Student: The target is a bacterial transketolase-like pyrimidine-binding domain-containing protein.

Target sequence: MKHNKRIWVLTNDLGYKMWDSVRKDYPKRFINVGAAEQTMLSMGVGLALEGQIPLCYSITTFLLYRSFEVIRNYINYESIPVKLIGSGREKDYIHDGISHWPLEEKQIMKIYKNIHSVWPKSSLELPDLVDEMLKSDKPWYINLRR

Starting minibinder: NLLDDIDEFFDDVRERFGDDDEEANIVLRGMRRFLKLAVSRGDIDEEELRRLFRRFLRIVKRNFAD

Predicted complex (target, then binder):
Amino acid sequence: MKHNKRIWVLTNDLGYKMWDSVRKDYPKRFINVGAAEQTMLSMGVGLALEGQIPLCYSITTFLLYRSFEVIRNYINYESIPVKLIGSGREKDYIHDGISHWPLEEKQIMKIYKNIHSVWPKSSLELPDLVDEMLKSDKPWYINLRR
Amino acid sequence: NLLDDIDEFFDDVRERFGDDDEEANIVLRGMRRFLKLAVSRGDIDEEELRRLFRRFLRIVKRNFAD
Repeated sequence: MKHNKRIWVLTNDLGYKMWDSVRKDYPKRFINVGAAEQTMLSMGVGLALEGQIPLCYSITTFLLYRSFEVIRNYINYESIPVKLIGSGREKDYIHDGISHWPLEEKQIMKIYKNIHSVWPKSSLELPDLVDEMLKSDKPWYINLRR
Repeated sequence: NLLDDIDEFFDDVRERFGDDDEEANIVLRGMRRFLKLAVSRGDIDEEELRRLFRRFLRIVKRNFAD
């Protein structure tokens, strides 16, 4: 996956350290959309429809709750292969409060019949899960602990 | 109609970036496809379409204009 030209990373001013190598090696495939998760996921839908592999990364509540309509109406309903990556589980963002605590995320993701959702228990699981996600033609959601 | 407005907007934006910026053109094609899908399904009206035009232009300029 490391040199797959179809992979794009979309983020809202977040994860710069995590995505540093992608930003340096493929600067035009790293898109900072600012604080607009609905627009980020709309761009992800468009990229996926053009045969690309968009990885959309944000804080879990911003990603899943602000963008609920785009996820429901396009990503899930049309099985559009956008890859959703949520930062934070439970109360990982302890000092930021309820706006950052995705306490309902598992119940919400059960609504989506077509999105393959995973909550890895450790970083040891991530390489195989990411490889599977990038090879899949289905929409995915991976939740990452902070 | 709104579908024609979408084509006109993206044709104009493409002229600004030229045909040789592969990444920008992929993003622009994707945005055009998404907006046409959303408009054809009745999911967005003219007012929201105009707002999205401004947001998309800002994002493209931020990430591809040098």

All structures and changes in binding here are computed predictions, with no measurement to confirm them.

The first candidate is D43L. The binder's D43, in a loop, hydrogen-bonds to target Y74. How does leucine fare?

Tutor: It is predicted to be advantageous and becomes the current lead. L43 rests against target N73 and Y74. Binder A38 also meets Y74, and binder F56 reaches target M43, while binder R41 lets go of N73 and Y74. Covering the tyrosine ring with nonpolar atoms probably outweighs the lost hydrogen bonds.

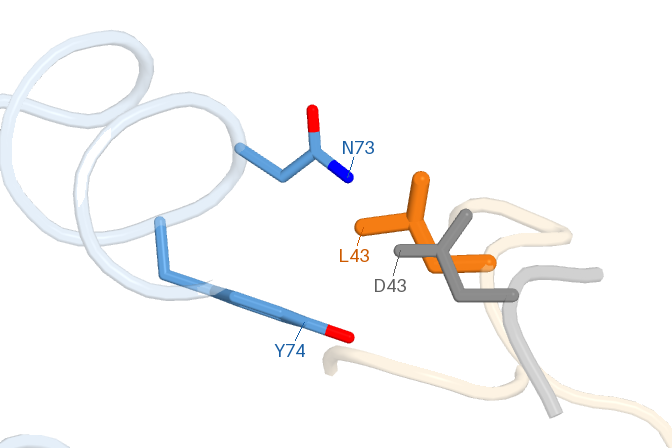
D43L beside target N73 and Y74, with the old side chain gray, the new one orange and target residues blue. Dashes in these pictures mark polar contacts in a single prediction; the text counts only contacts that most of the models share.

Student: What about R33N/F34E, in helix 2? R33 contacts target L49 and E50, with a backbone hydrogen bond to the former and a salt bridge to the latter. F34 lies against target S42, V45 and Y74.

Tutor: This candidate ranks far lower than the current lead. N33 only grazes target E50, and E34 keeps S42 and V45 but loses Y74. Burying a charge beside valine is probably costly, though the pair cannot separate the two effects.

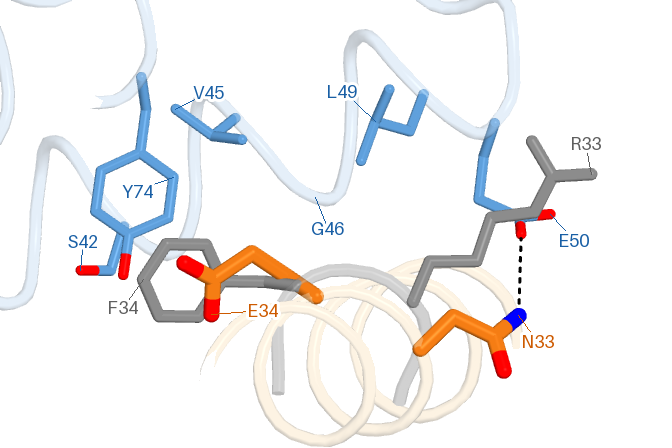
R33N/F34E with target S42, V45, G46, L49, E50 and Y74.

Student: Binder L52, in helix 3, has no consistent contact with the target. What does L52R do?

Tutor: It is computed to be unfavorable. R52 hydrogen-bonds to target S42 and binder I59 gains target T39, so the contacts don't explain the decline. Perhaps leucine helps hold the binder's own helices together.

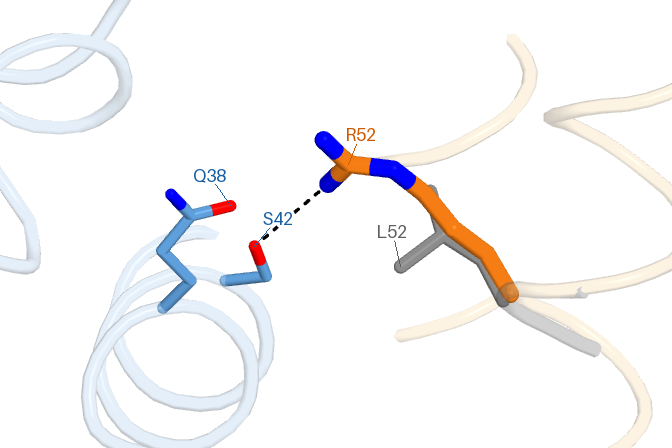
L52R near target Q38 and S42.

Student: G30, in helix 2, just brushes target G46, L47 and E50. How does G30A compare?

Tutor: It is predicted to be tolerated, ranking about level, and is not carried forward. A30 settles against target G46 and L47, while binder F56 loses target M43. There seems to be room for a methyl group, but no net reward.

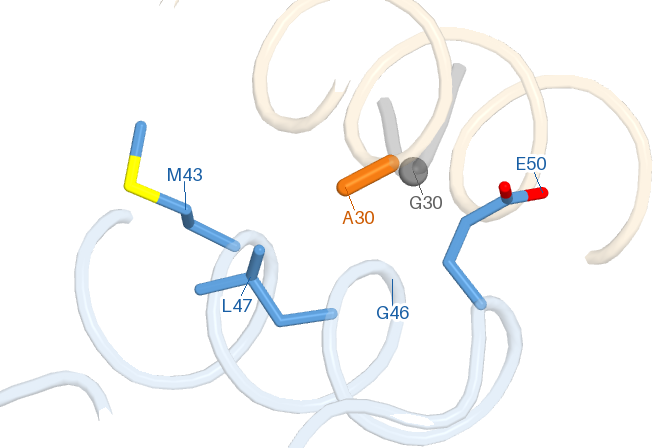
G30A with target M43, G46, L47 and E50.

Student: And R55S? In the current lead, this helix 3 arginine only skims target T39.

Tutor: The ranking is essentially unchanged, so R55 stays. Serine's contact with T39 is just as faint, which suggests that the long, charged side chain contributes little here.

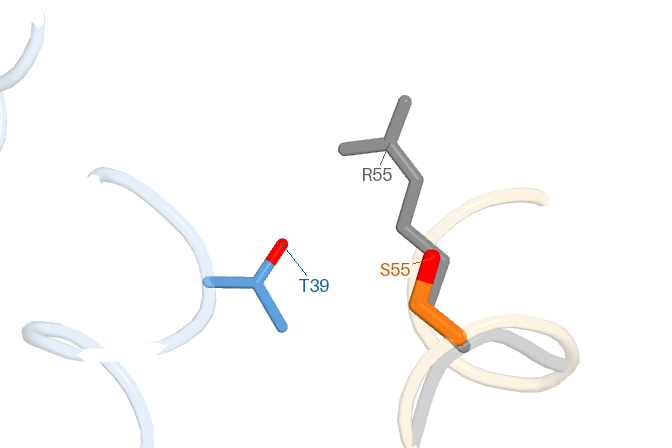
R55S beside target T39.

Student: The binder's loop residue D21 forms a salt bridge with target K28. What happens with D21G?

Tutor: It is computed to be neutral and is not kept. G21 has no lasting target contact, while binder M31, R55 and F64 gain contacts with target G46, T39 and I31, respectively. Those may compensate, or the salt bridge may be worth little, as is common where water competes for the charges.

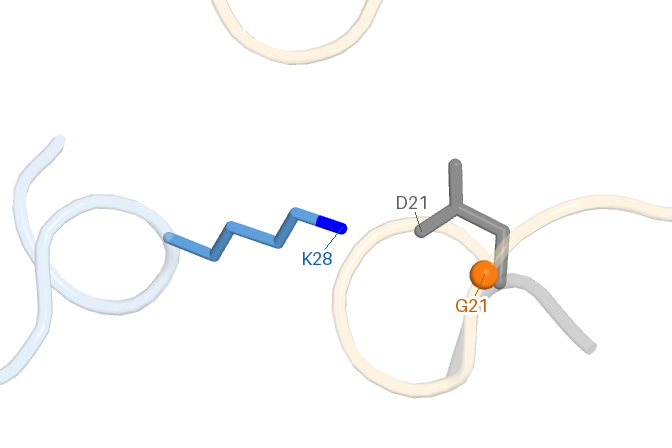
D21G near target K28.

Student: A38, in helix 2, sits against target Y74. What is the prediction for A38Q?

Tutor: It is predicted to be severely damaging. Q38 touches Y74 and even hydrogen-bonds to it, but binder L43 loses target N73. The longer, polar side chain probably crowds a spot that alanine fits closely.

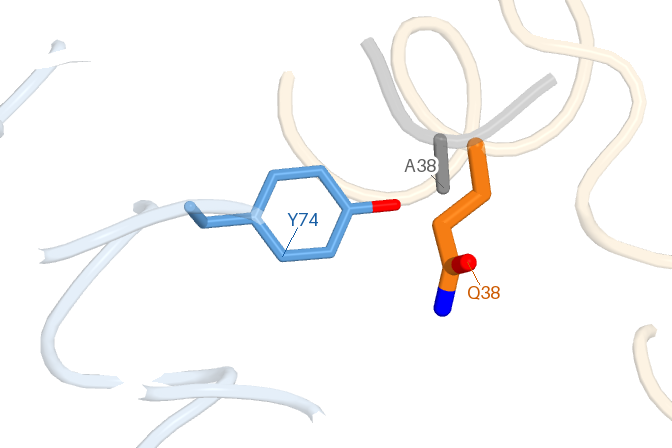
A38Q beside target Y74.

Student: Next is R33F/F56D. R33 engages target L49 and E50, and F56, in helix 3, covers target T39, S42 and M43.

Tutor: The pair is computed to be strongly unfavorable. F33 retains only target L49, and D56 hardly reaches T39 and S42. Binder L37 and R55 gain contacts, but binder M31, I59 and N63 lose target M43, V33 and I31, respectively. A carboxylate replacing a ring in this largely nonpolar patch is a plausible cause, although neither mutation is seen alone.

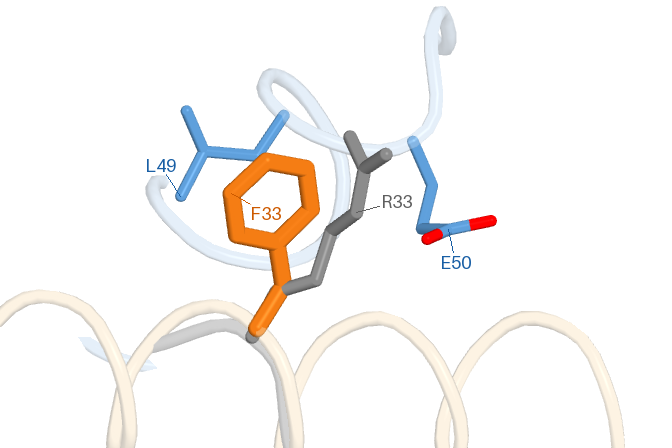
R33F with target L49 and E50.

Student: How about F34L/L43A? Both binder residues touch target Y74, with F34 also on S42 and V45, and L43 on N73.

Tutor: It ranks much lower. L34 keeps the same partners as phenylalanine, but A43 makes only glancing contact with target E69 and Y74, and binder F56 loses target M43. Shrinking both side chains likely leaves the tyrosine poorly covered, with each mutation's share unknown.

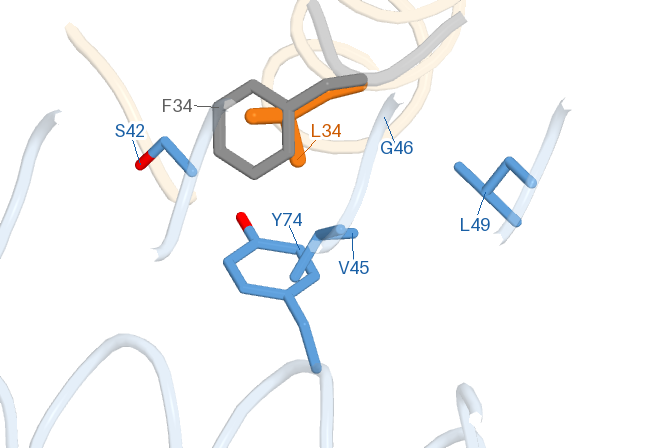
F34L among target S42, V45, G46, L49 and Y74.

Student: R33V changes only the arginine that bonds to target E50 and the backbone of L49. Where does it land?

Tutor: About level with the current lead, so it is predicted to be tolerated, though not adopted. V33 still leans on target L49, without the salt bridge or hydrogen bond. Those bonds appear dispensable, which points toward F34E and F56D in the earlier pairs, although asparagine and phenylalanine need not behave like valine.

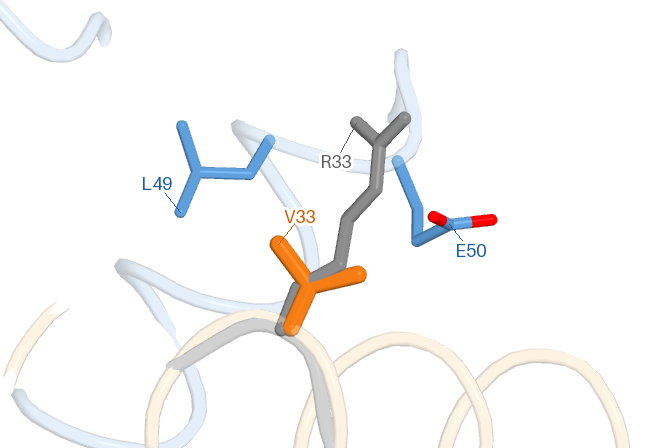
R33V with target L49 and E50.

Student: What does G30E do, at the glycine lying lightly against target G46, L47 and E50?

Tutor: That mutation is predicted to be highly damaging. E30 presses against target M43, G46 and L47, and binder F56 loses M43. Alanine causes that same loss without a penalty, so the likelier problem is bulk and charge forced against the target's helix.

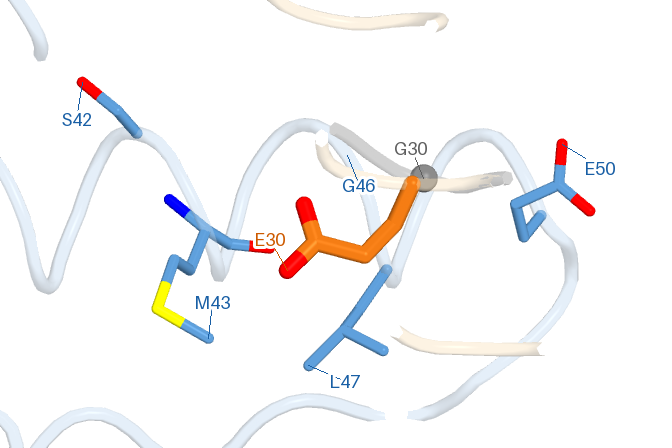
G30E among target S42, M43, G46, L47 and E50.

Student: Consider R55A/I59V in helix 3. R55 grazes target T39, and I59 contacts target V33 and M43.

Tutor: Together they are computed to be neutral, and the current lead stands. A55 remains marginal at T39, while V59 keeps M43 and gives up V33. A smaller branched, nonpolar side chain seems sufficient at 59.

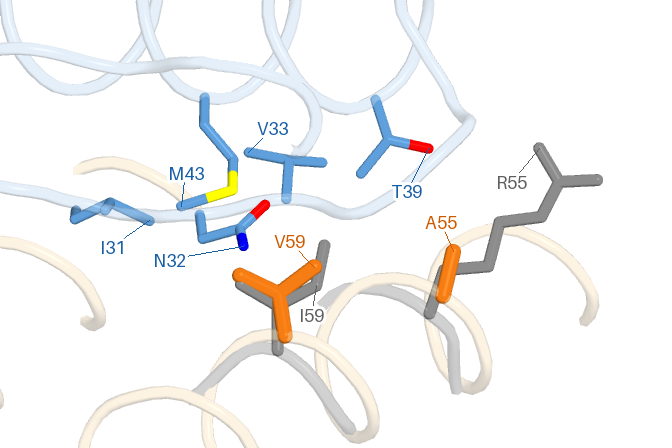
R55A/I59V with target I31, N32, V33, T39 and M43.

Student: And F34A alone, at the ring that meets target S42, V45 and Y74?

Tutor: It ranks far lower. A34 scarcely reaches target S42, V45 and G46 and has no contact with Y74, although binder F64 picks up target I31. This single mutation isolates position 34, where the large ring probably fills space that a methyl group leaves empty.

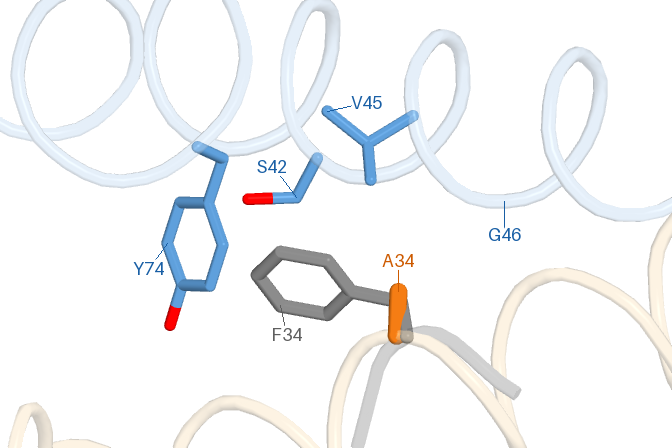
F34A with target S42, V45, G46 and Y74.

Student: D21Y/R41Y replaces D21, salt-bridged to target K28, and R41 of helix 2, salt-bridged to target E78. What follows?

Tutor: The candidate is computed to be unfavorable. Y21 finds no stable partner, while Y41 lies against E78 and hydrogen-bonds to it. Since D21G is tolerated, losing the charge pair at 41 is the more likely cause, but tyrosine at 21 could have its own cost.

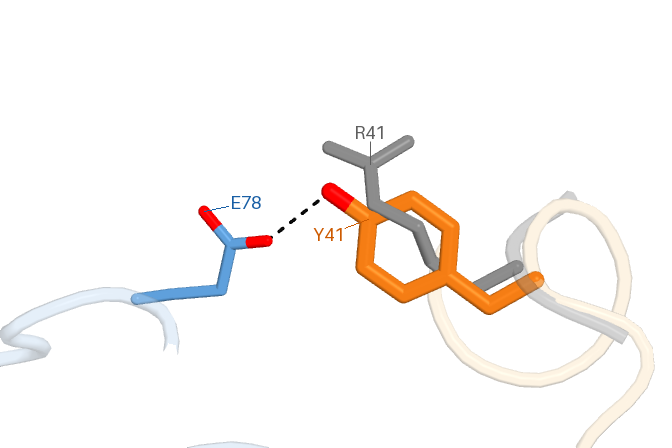
R41Y beside target E78.

Student: What of V27E/F34R? In helix 2, V27 rests on target W8, and F34 on target S42, V45 and Y74.

Tutor: This is predicted to be very damaging. The binder cannot be placed reliably on the target, so there are no new contacts to interpret. Putting charges at two hydrophobic contact points may disrupt the whole binding face.

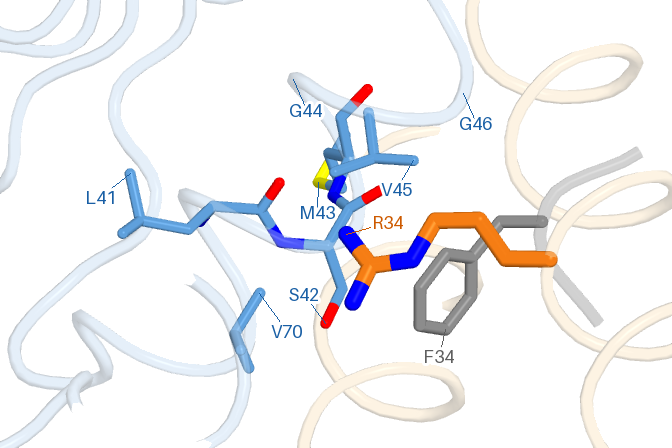
F34R, overlaid on the current lead's pose, with target L41, S42, M43, G44, V45, G46 and V70.

Student: A38Y puts a ring on the alanine that adjoins target Y74. How does it rank?

Tutor: It ranks lower. Y38 contacts target Y74 and E78 and hydrogen-bonds to E78, yet binder L43 loses target N73, just as with A38Q. Both results suggest that a large residue here interferes with the nearby leucine, whatever contacts it adds.

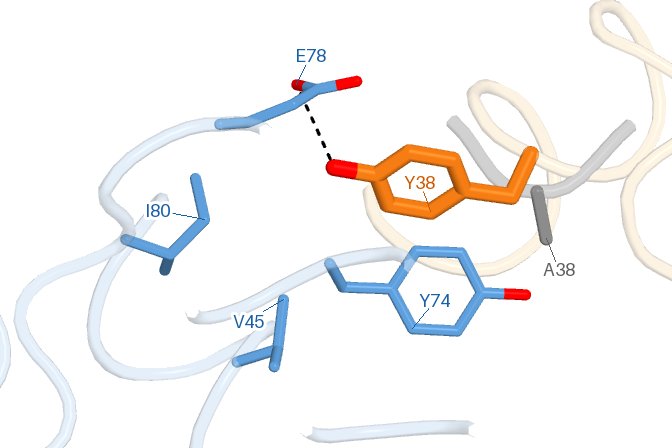
A38Y with target V45, Y74, E78 and I80.

Student: In D21N/F64Y, both old residues meet target K28, D21 through its salt bridge and F64, in helix 3, by lying alongside it. What is the result?

Tutor: The pair is computed to be favorable and joins D43L in the current lead. Y64 stays against K28 and adds a hydrogen bond to its backbone, while N21 only brushes it. Binder R62 gains a hydrogen bond to the backbone of target V33, binder M31 reaches target G46, and binder E23 sits less closely against target R29. The new hydroxyl may anchor the end of helix 3, but neither mutation can be credited alone.

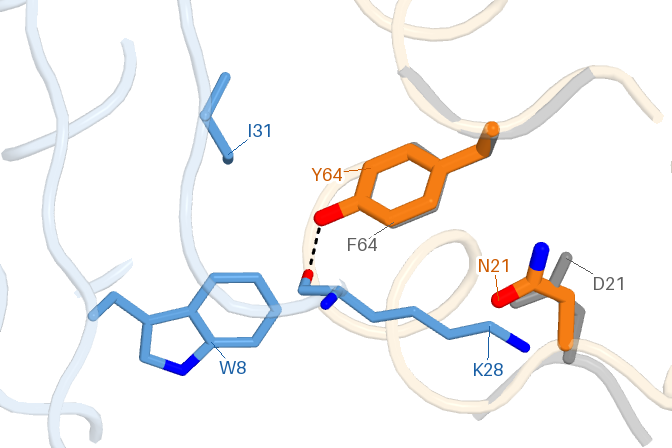
D21N/F64Y with target W8, K28 and I31.

Student: On that design, what does R41H do, where arginine pairs with target E78?

Tutor: It is predicted to be damaging, so R41 remains. H41 hydrogen-bonds to E78 in place of the salt bridge, and binder E23 regains its close contact with target R29. Histidine is shorter and mostly uncharged, so, as with tyrosine, a neutral hydrogen bond seems a poor substitute for the charge pair.

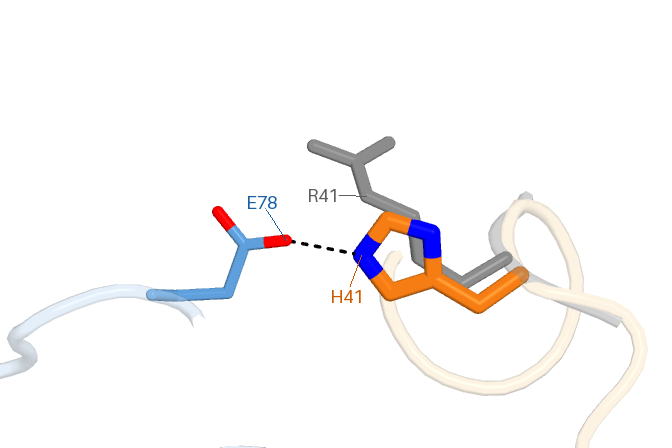
R41H beside target E78.

Student: Which design is best overall?

Tutor: The one carrying D21N/D43L/F64Y, which ranks higher than the start and has a confidently predicted interface.

Its sequence is: NLLDDIDEFFDDVRERFGDDNEEANIVLRGMRRFLKLAVSRGLIDEEELRRLFRRFLRIVKRNYAD

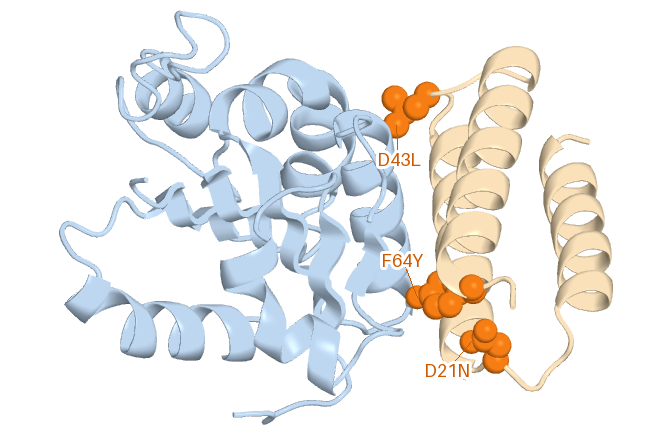
The whole final complex, with the target pale blue, the binder pale orange and side chains that differ from the start as orange spheres.

Student: So what does this target want from a binder?

Tutor: The predictions favor close nonpolar coverage of target S42, V45 and Y74. On the binder, that means a large ring at F34, leucine rather than aspartate at 43, and a small residue at A38. Binder M31, F56 and I59 extend the hydrophobic face over target M43, and binder V27 covers target W8, though their separate contributions are untested. Binder position 30 does best with glycine or alanine.

Among polar contacts, the predictions favor arginine at 41 opposite target E78, and the combination of N21 with Y64, whose tyrosine bonds to the backbone of target K28. Binder positions 21, 33 and 55 appear more forgiving. The changes to avoid are charges in the hydrophobic face, bulk at 30 or 38, shrinking F34, and arginine in place of L52. An added hydrogen bond is not enough to improve predicted binding when the side chain that makes it suits its surroundings poorly.